Substitutions in a minibinder against the Stormageddonvirus head-to-tail stopper

Target, the head-to-tail stopper from Stormageddonvirus (possibly one domain of it): MYIRSCKGHRPPSLTEEIPMNDMMHRPEVSFPLRAIGKGEYEGTKVINGTKVVMNADKSMWAENTWSLHVWTVKADEDGYERYTLIHKSTEWSLKDCRMQAKMIATYEI

Starting binder: MKTREIRLRFQIYIKDNKNPSKARGTVLSLSVFTVRTIFGFDDVIEIDFKQQDPSSDDYPDFAVIVRAAA

Structure prediction before any mutation:
């Protein structure tokens, strides 16, 4: 299947071609994580029409250990919200959770 | 991979509950913990939850369905 240089580009005639890697210039998507408790951080944002929730949680046992969970959220017809886990990782710090959240919001959703 | 459904119920005390996302975050964490620790399912796939009585500000009550793989 052809991607259609359908990325809508006309190749420049002079010095460049429009390569597949133009997706590397994706606009940055911020995903702020705010404290909801001691060592508990959460953000909620709609990205590309999808509601996304991310949670960063500090380990109570191990130093320099945080968990990041990324959920997509859909309401169903019975009044339930469905949280689907699309990413789970262990990070060294809250700063790293924040970086990872931004990367996921930018490139993986 | 085989999946299982686990149905849970949580009632969580939140003092001065002005932030409903705190209750939701707590329920998500407890659901993952319970499923892994008590039921032995390591891979959570989905969590469906619904607050049963939204007028109960101090004791939100959640029905939860967790789908996980062993």
């Amino acid at each position: 299947m052809y991607i259609r240089s359908c990325k809508g580009h006309r190749p420049p005639s002079l010095t460049e071609e429009i390569p597949m890697n133009d997706m590397m210039h994706r606009p940055e998507v911020s995903f702020p994580l705010r404290a909801i408790g001691k060592g508990e951080y959460e953000g909620t944002k709609v990205i590309n029409g999808t509601k996304v929730v991310m949670n960063a949680d500090k380990s109570m046992w191990a130093e320099n250990t945080w968990s990041l969970h990324v959920w997509t959220v859909k309401a169903d017809e019975d009044g339930y919200e469905r949280y689907t886990l699309i990413h789970k990782s262990t990070e060294w710090s809250l700063k790293d959770c924040r970086m990872q959240a931004k990367m996921i919001a930018t490139y993986e959703i | 991979m085989k999946t299982r459904e686990i149905r849970l119920r949580f009632q969580i005390y939140i003092k001065d509950n002005k932030n409903p996302s705190k209750a939701r975050g707590t329920v998500l964490s407890l659901s993952v913990f319970t499923v892994r620790t008590i039921f032995g399912f390591d891979d959570v796939i989905e969590i469906d939850f619904k607050q049963q009585d939204p007028s109960s500000d101090d004791y939100p009550d959640f029905a939860v369905i967790v789908r996980a793989a062993a």

All structures and binding outcomes below were predicted by computation, and none was measured in an assay.

The first design, S29K, was predicted to strengthen binding greatly. In the binder's first helix, S29 had only grazed target D57. The lysine lay against D57 and formed salt bridges with it and with target E40, so a long, positive side chain appeared to suit this acidic patch. Elsewhere, binder A63 met target Y80, and binder R24 lost a hydrogen bond to target Y83. This design became the parent sequence, the best so far and the basis for further substitutions and comparisons.

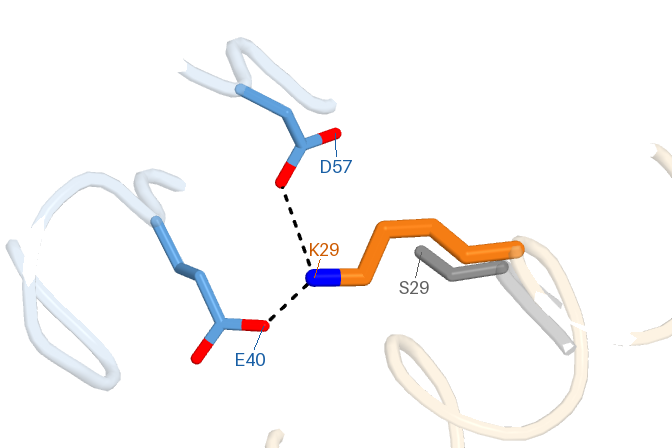
S29K beside target E40 and D57, with the old side chain in gray, the new one in orange and target residues in blue. In every panel, a dashed line is a polar contact in that particular model; the description keeps to bonds found in a majority of the models.

E46S+K50L was predicted to be harmful. In the binder's second strand, S46 still touched target R82 but lacked the glutamate's salt bridge to it and its contact with target T84. In the following loop, K50 had hydrogen-bonded to the backbone of target D78 and rested against D78, G79 and Y80, whereas leucine only brushed Y80. Binder R24 also lost its salt bridge to target E42. Any of these losses could have mattered, and neither substitution was kept.

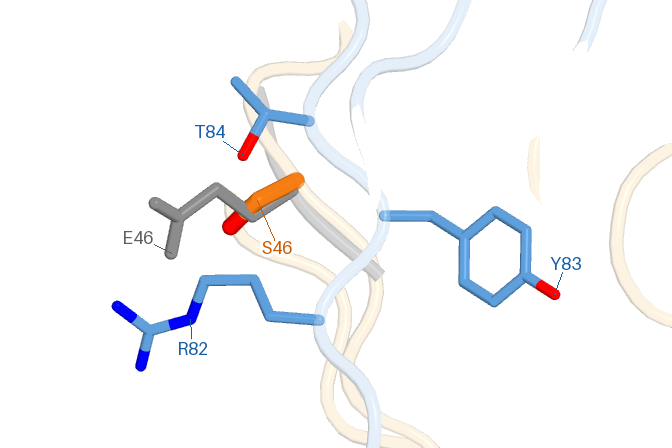
E46S with target R82, Y83 and T84.

With S21L+I45A, predicted binding weakened. The helix residue S21 had hydrogen-bonded to target E42, which a leucine side chain cannot do, and L21 leaned on target I36 instead. In the second strand, A45 preserved the backbone hydrogen bond to target L85. The lost polar contact may have been costly, or alanine may have supported the strand less well than isoleucine.

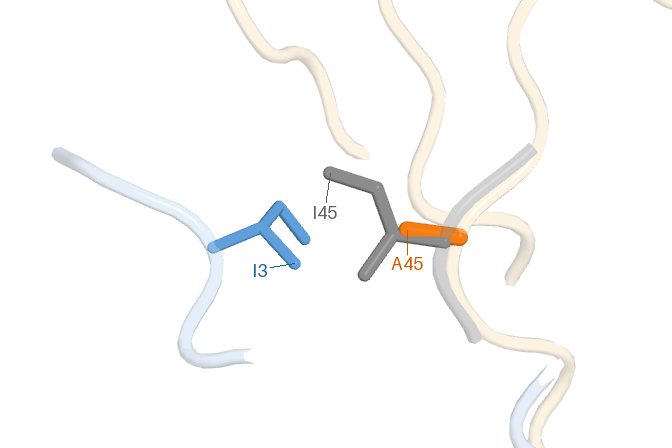
I45A with target I3.

K22P+R24E was predicted to be very harmful, and the binder could no longer be placed reliably on the target. In the parent's helix, K22 had formed a salt bridge with target E40, while R24 paired with target E42 and lay against Y83. Glutamate would bring a negative charge toward E42, and proline would remove a positive charge and could distort the helix. Either was a plausible cause.

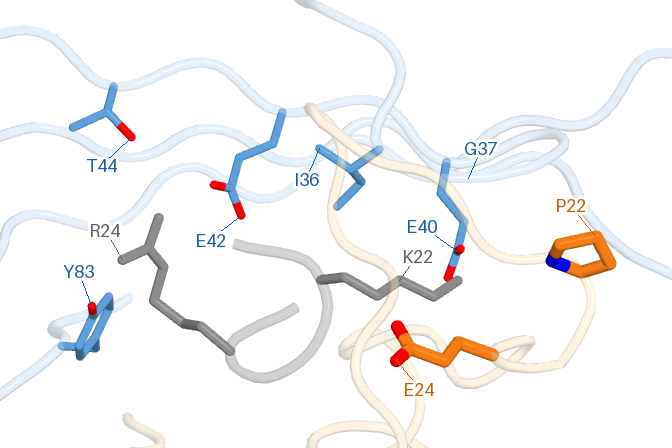
K22P+R24E laid onto the parent's pose, with target I36, G37, E40, E42, T44 and Y83.

The single substitution K29A was predicted to weaken binding sharply, leaving no dependable model of the complex. Alanine is too short and has no charge to replace the lysine's salt bridges to target E40 and D57. Since it is generally comfortable in a helix, the loss probably arose at the interface, in agreement with the gain from S29K.

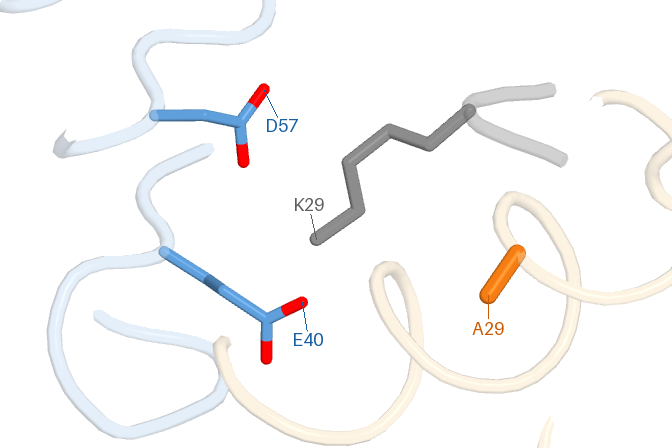
K29A laid onto the parent's pose, near target E40 and D57.

For S21Y+D48I, the prediction was much weaker binding, with the binder's placement uncertain. S21 had hydrogen-bonded to target E42, and D48, in the second strand, had touched target Y80 and formed a salt bridge with R82. Isoleucine could not supply that charge pair, and tyrosine may have been too bulky for the serine's place. Their separate effects were unresolved.

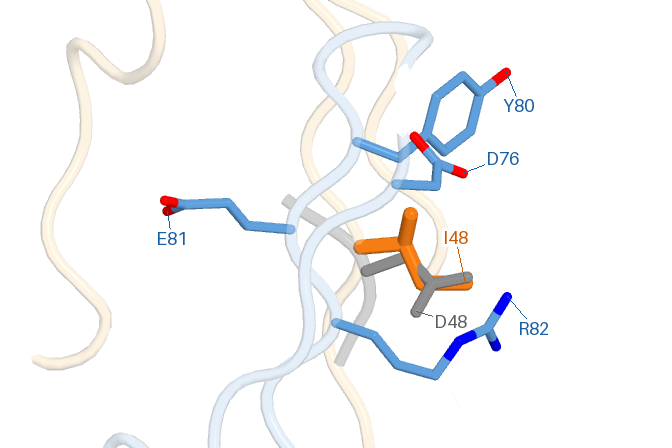
D48I with target D76, Y80, E81 and R82.

K29R+I45F came out as harmful in the prediction. Arginine retained the salt bridges to target E40 and D57, and F45 retained the backbone hydrogen bond to target L85. The losses lay elsewhere: binder K22 parted from target E40, binder V44 from target W71, and binder E46 from target T84. One of the larger side chains may have shifted the fit, but the contacts did not show which.

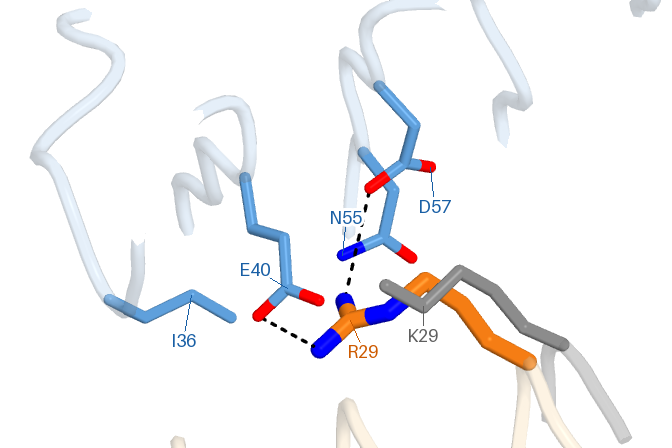
K29R with target I36, E40, N55 and D57.

K29G+V32Y was predicted to do great harm, and no trustworthy bound arrangement emerged. Glycine removed the side chain that had paired with target E40 and D57, and it tends to destabilize helices. About a turn further along, tyrosine replaced a valine that had rested on target W71. Given K29A, losing the lysine could have been enough, so little was learned about tyrosine.

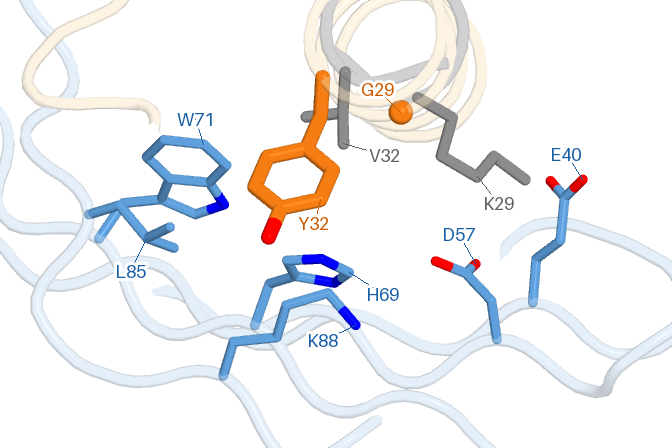
K29G+V32Y with target E40, D57, H69, W71, L85 and K88.

E46S+Q51P was predicted to be helpful. As before, S46 touched target R82 without the glutamate's salt bridge. In the loop, Q51 had made no lasting contact, whereas proline settled against target E81 and may have stiffened the end of the strand. Binder R24 gained a hydrogen bond to target T44 and a contact with V53, although binder K50 lost its hydrogen bond to target D78. E46S had now appeared in both a loss and a gain, which suggested that its partner substitution mattered and that the salt bridge was dispensable. This design became the parent sequence.

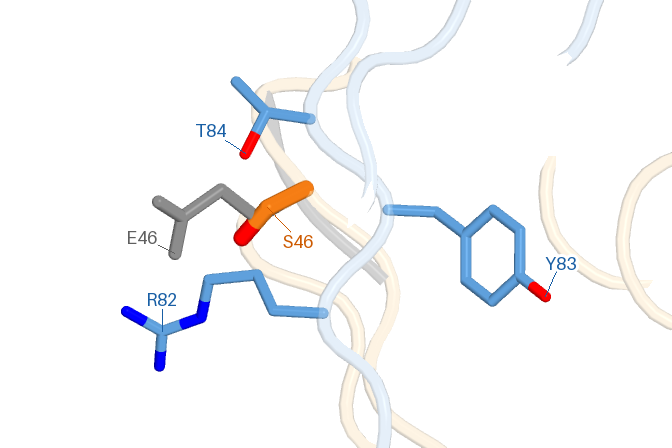
E46S with target R82, Y83 and T84.

S21R+V32T was predicted to be harmless, with binding about the same as the parent's. Arginine exchanged the serine's hydrogen bond to target E42 for a salt bridge and side-chain contact. Threonine, similar in size to valine but more polar, made only glancing contact with target H69 and W71. A gain at one position may have offset a loss at the other, or both may have mattered little. The parent was retained.

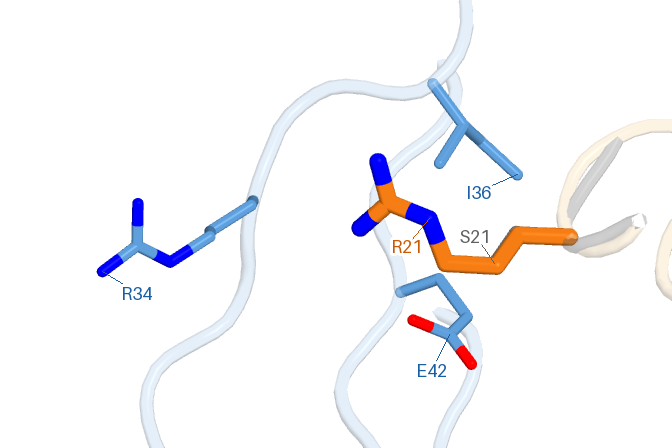
S21R with target R34, I36 and E42.

F49L left predicted binding essentially unchanged. Like phenylalanine, leucine in the second strand made a backbone hydrogen bond to target E81 and lay against Y83, so an aromatic ring seemed unnecessary here. Binder R24 switched its hydrogen bond from target T44 to Y83, and binder P51 left target E81, without a clear net effect. The substitution was not carried forward.

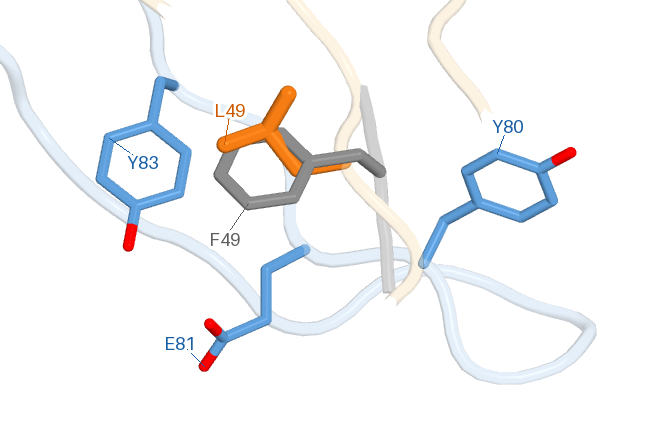
F49L with target Y80, E81 and Y83.

Binding was predicted to weaken with V44I+D48S, both in the second strand. Valine had sat against target W71, but the larger isoleucine only skimmed W71 and L85. S48 touched target Y80 and R82 without the aspartate's salt bridge. Binder R24 also moved from target E42 and T44 to a salt bridge with E81. A poorer fit at W71 or the missing charge might have unsettled the interface.

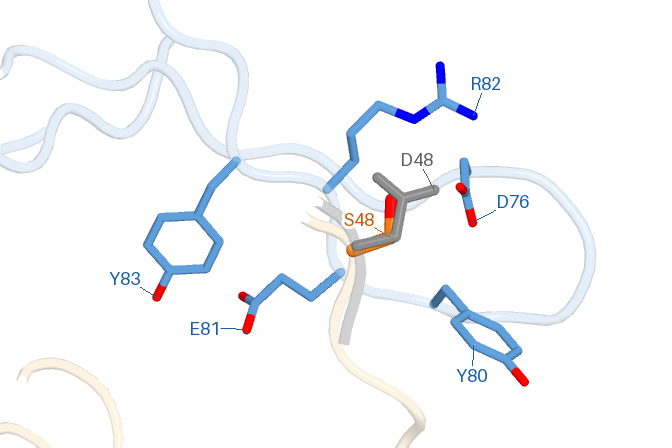
D48S with target D76, Y80, E81, R82 and Y83.

R24M+I45V was predicted to be strongly harmful. Methionine kept the contact with target Y83 but lost the arginine's salt bridge to E42, hydrogen bond to T44 and contact with V53. V45 maintained the backbone hydrogen bond to target L85. The contacts pointed to the loss of arginine's charged tip as the likelier cause, although the substitution was not isolated.

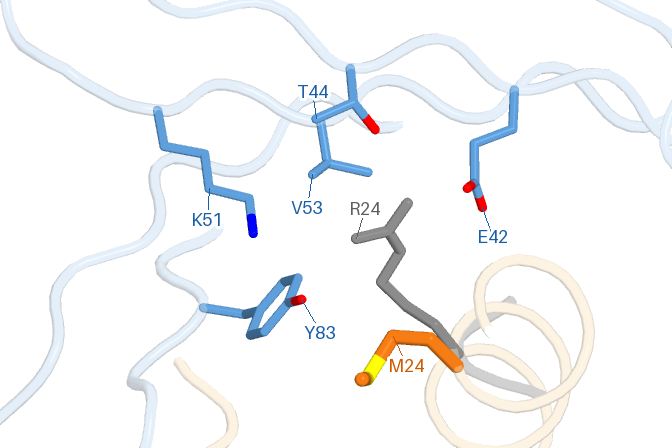
R24M with target E42, T44, K51, V53 and Y83.

A large drop in predicted binding followed R36Y+D48N. Tyrosine removed a positive helix residue from the vicinity of target K88 but found no stable contact of its own. Asparagine hydrogen-bonded to target D76 and still touched R82, now without a salt bridge, and binder R24 lost its contacts with target T44 and V53. Because asparagine is close to aspartate in shape, the result hinted that charge mattered at position 48, though R36Y could have contributed.

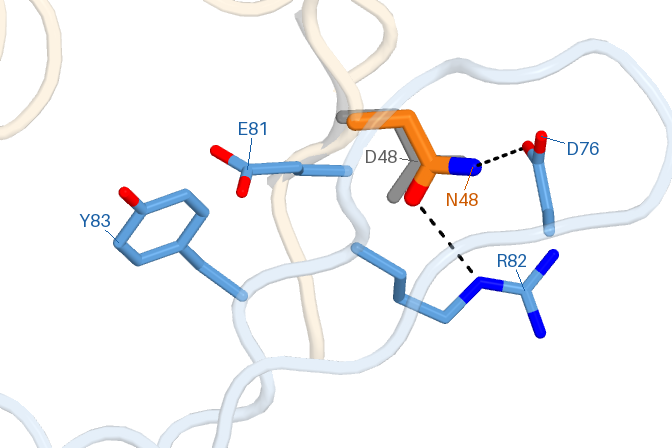
D48N with target D76, E81, R82 and Y83.

K22R+D48I was predicted to weaken binding considerably. R22 preserved the salt bridge to target E40 and added contact with I36. I48 lay against target Y80 and R82 but could not pair with the arginine's charge, and binder R24 again withdrew from target T44 and V53. As K22R was conservative, removal of D48 seemed the more probable cause, consistent with the other designs that lacked it.

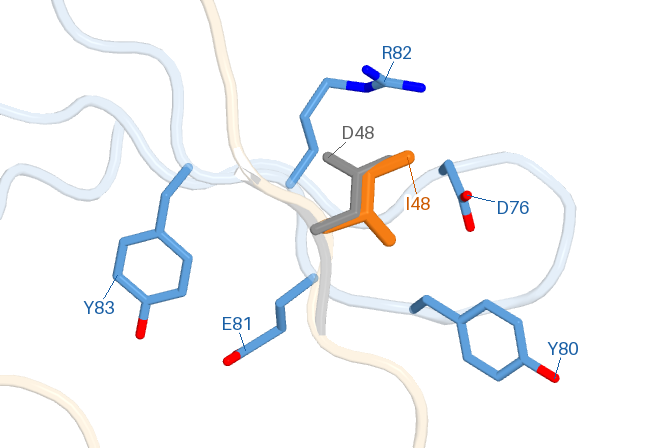
D48I with target D76, Y80, E81, R82 and Y83.

The prediction for R24E+I45V was severely weakened binding, with no credible placement of the binder. R24 had engaged target E42, T44, V53 and Y83, and I45 had bonded to the backbone of target L85. The complex had still formed with R24M+I45V, so its loss here implicated the glutamate, presumably through repulsion from E42. Nearby target K51 apparently did not compensate.

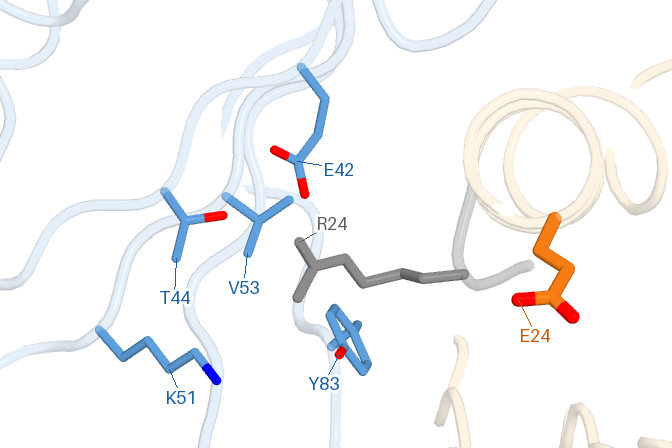
R24E laid onto the parent's pose, with target E42, T44, K51, V53 and Y83.

T26R+V32M, both in the first helix, was predicted to strengthen binding. T26 had made no persistent contact, whereas arginine formed a salt bridge with target E40, which binder K22 no longer did. Methionine kept the valine's contact with target W71 and extended to H69, as suits a long, flexible, nonpolar side chain beside ring-shaped residues. Binder S21 also fitted against target E42, and binder R36 was no longer close to the like charge of target K88. Either substitution or both could have produced the gain, and both were kept.

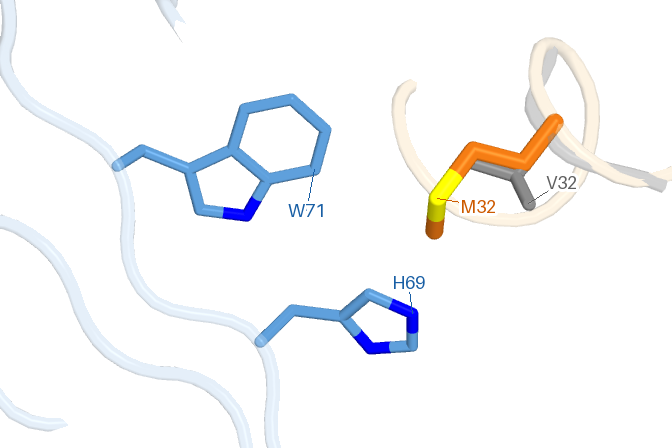
V32M with target H69 and W71.

That design was the best overall. It carried T26R+S29K+V32M+E46S+Q51P, had a confidently modelled interface and was predicted to bind far more strongly than the starting binder.

Final binder: MKTREIRLRFQIYIKDNKNPSKARGRVLKLSMFTVRTIFGFDDVISIDFKPQDPSSDDYPDFAVIVRAAA

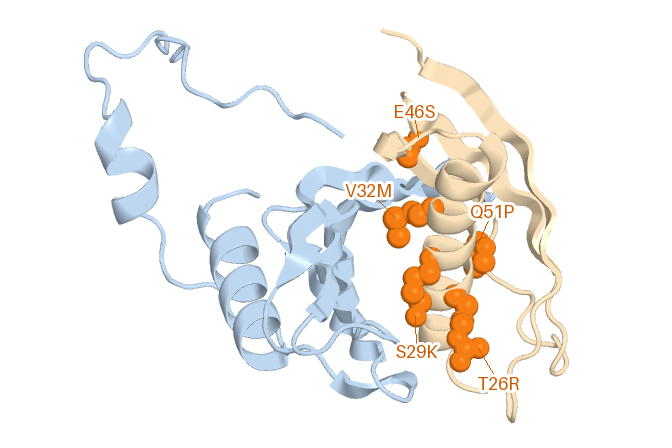
The final complex, with the target in pale blue, the binder in pale orange and side chains that differ from the start as orange spheres.

Against this target, the predictions favored a helix presenting long, positive side chains to acidic E40, E42 and D57. The firmest evidence was for lysine at binder position 29, supported by single substitutions. Arginine at 24 also appeared important, reaching target E42, T44, V53 and Y83, and arginine at 26 belonged to an improved pair. Around target W71 and Y83, the favored binder residues were nonpolar: L28, M32, V44, I47 and either phenylalanine or leucine at 49, although L28 and I47 were never varied.

The predictions also favored a binder strand paired through the backbones of residues 45, 47 and 49 with target L85, Y83 and E81. Along it, aspartate at 48 seemed the useful partner for target R82, while serine was acceptable at 46 when accompanied by proline at 51.

The predictions argued against small residues at binder position 29, neutral or acidic replacements for R24, and uncharged replacements for D48. Designs that replaced I45 or K50, or put leucine or tyrosine at 21, also fared worse. Apart from position 29, these cautions came from paired substitutions and were correspondingly less certain.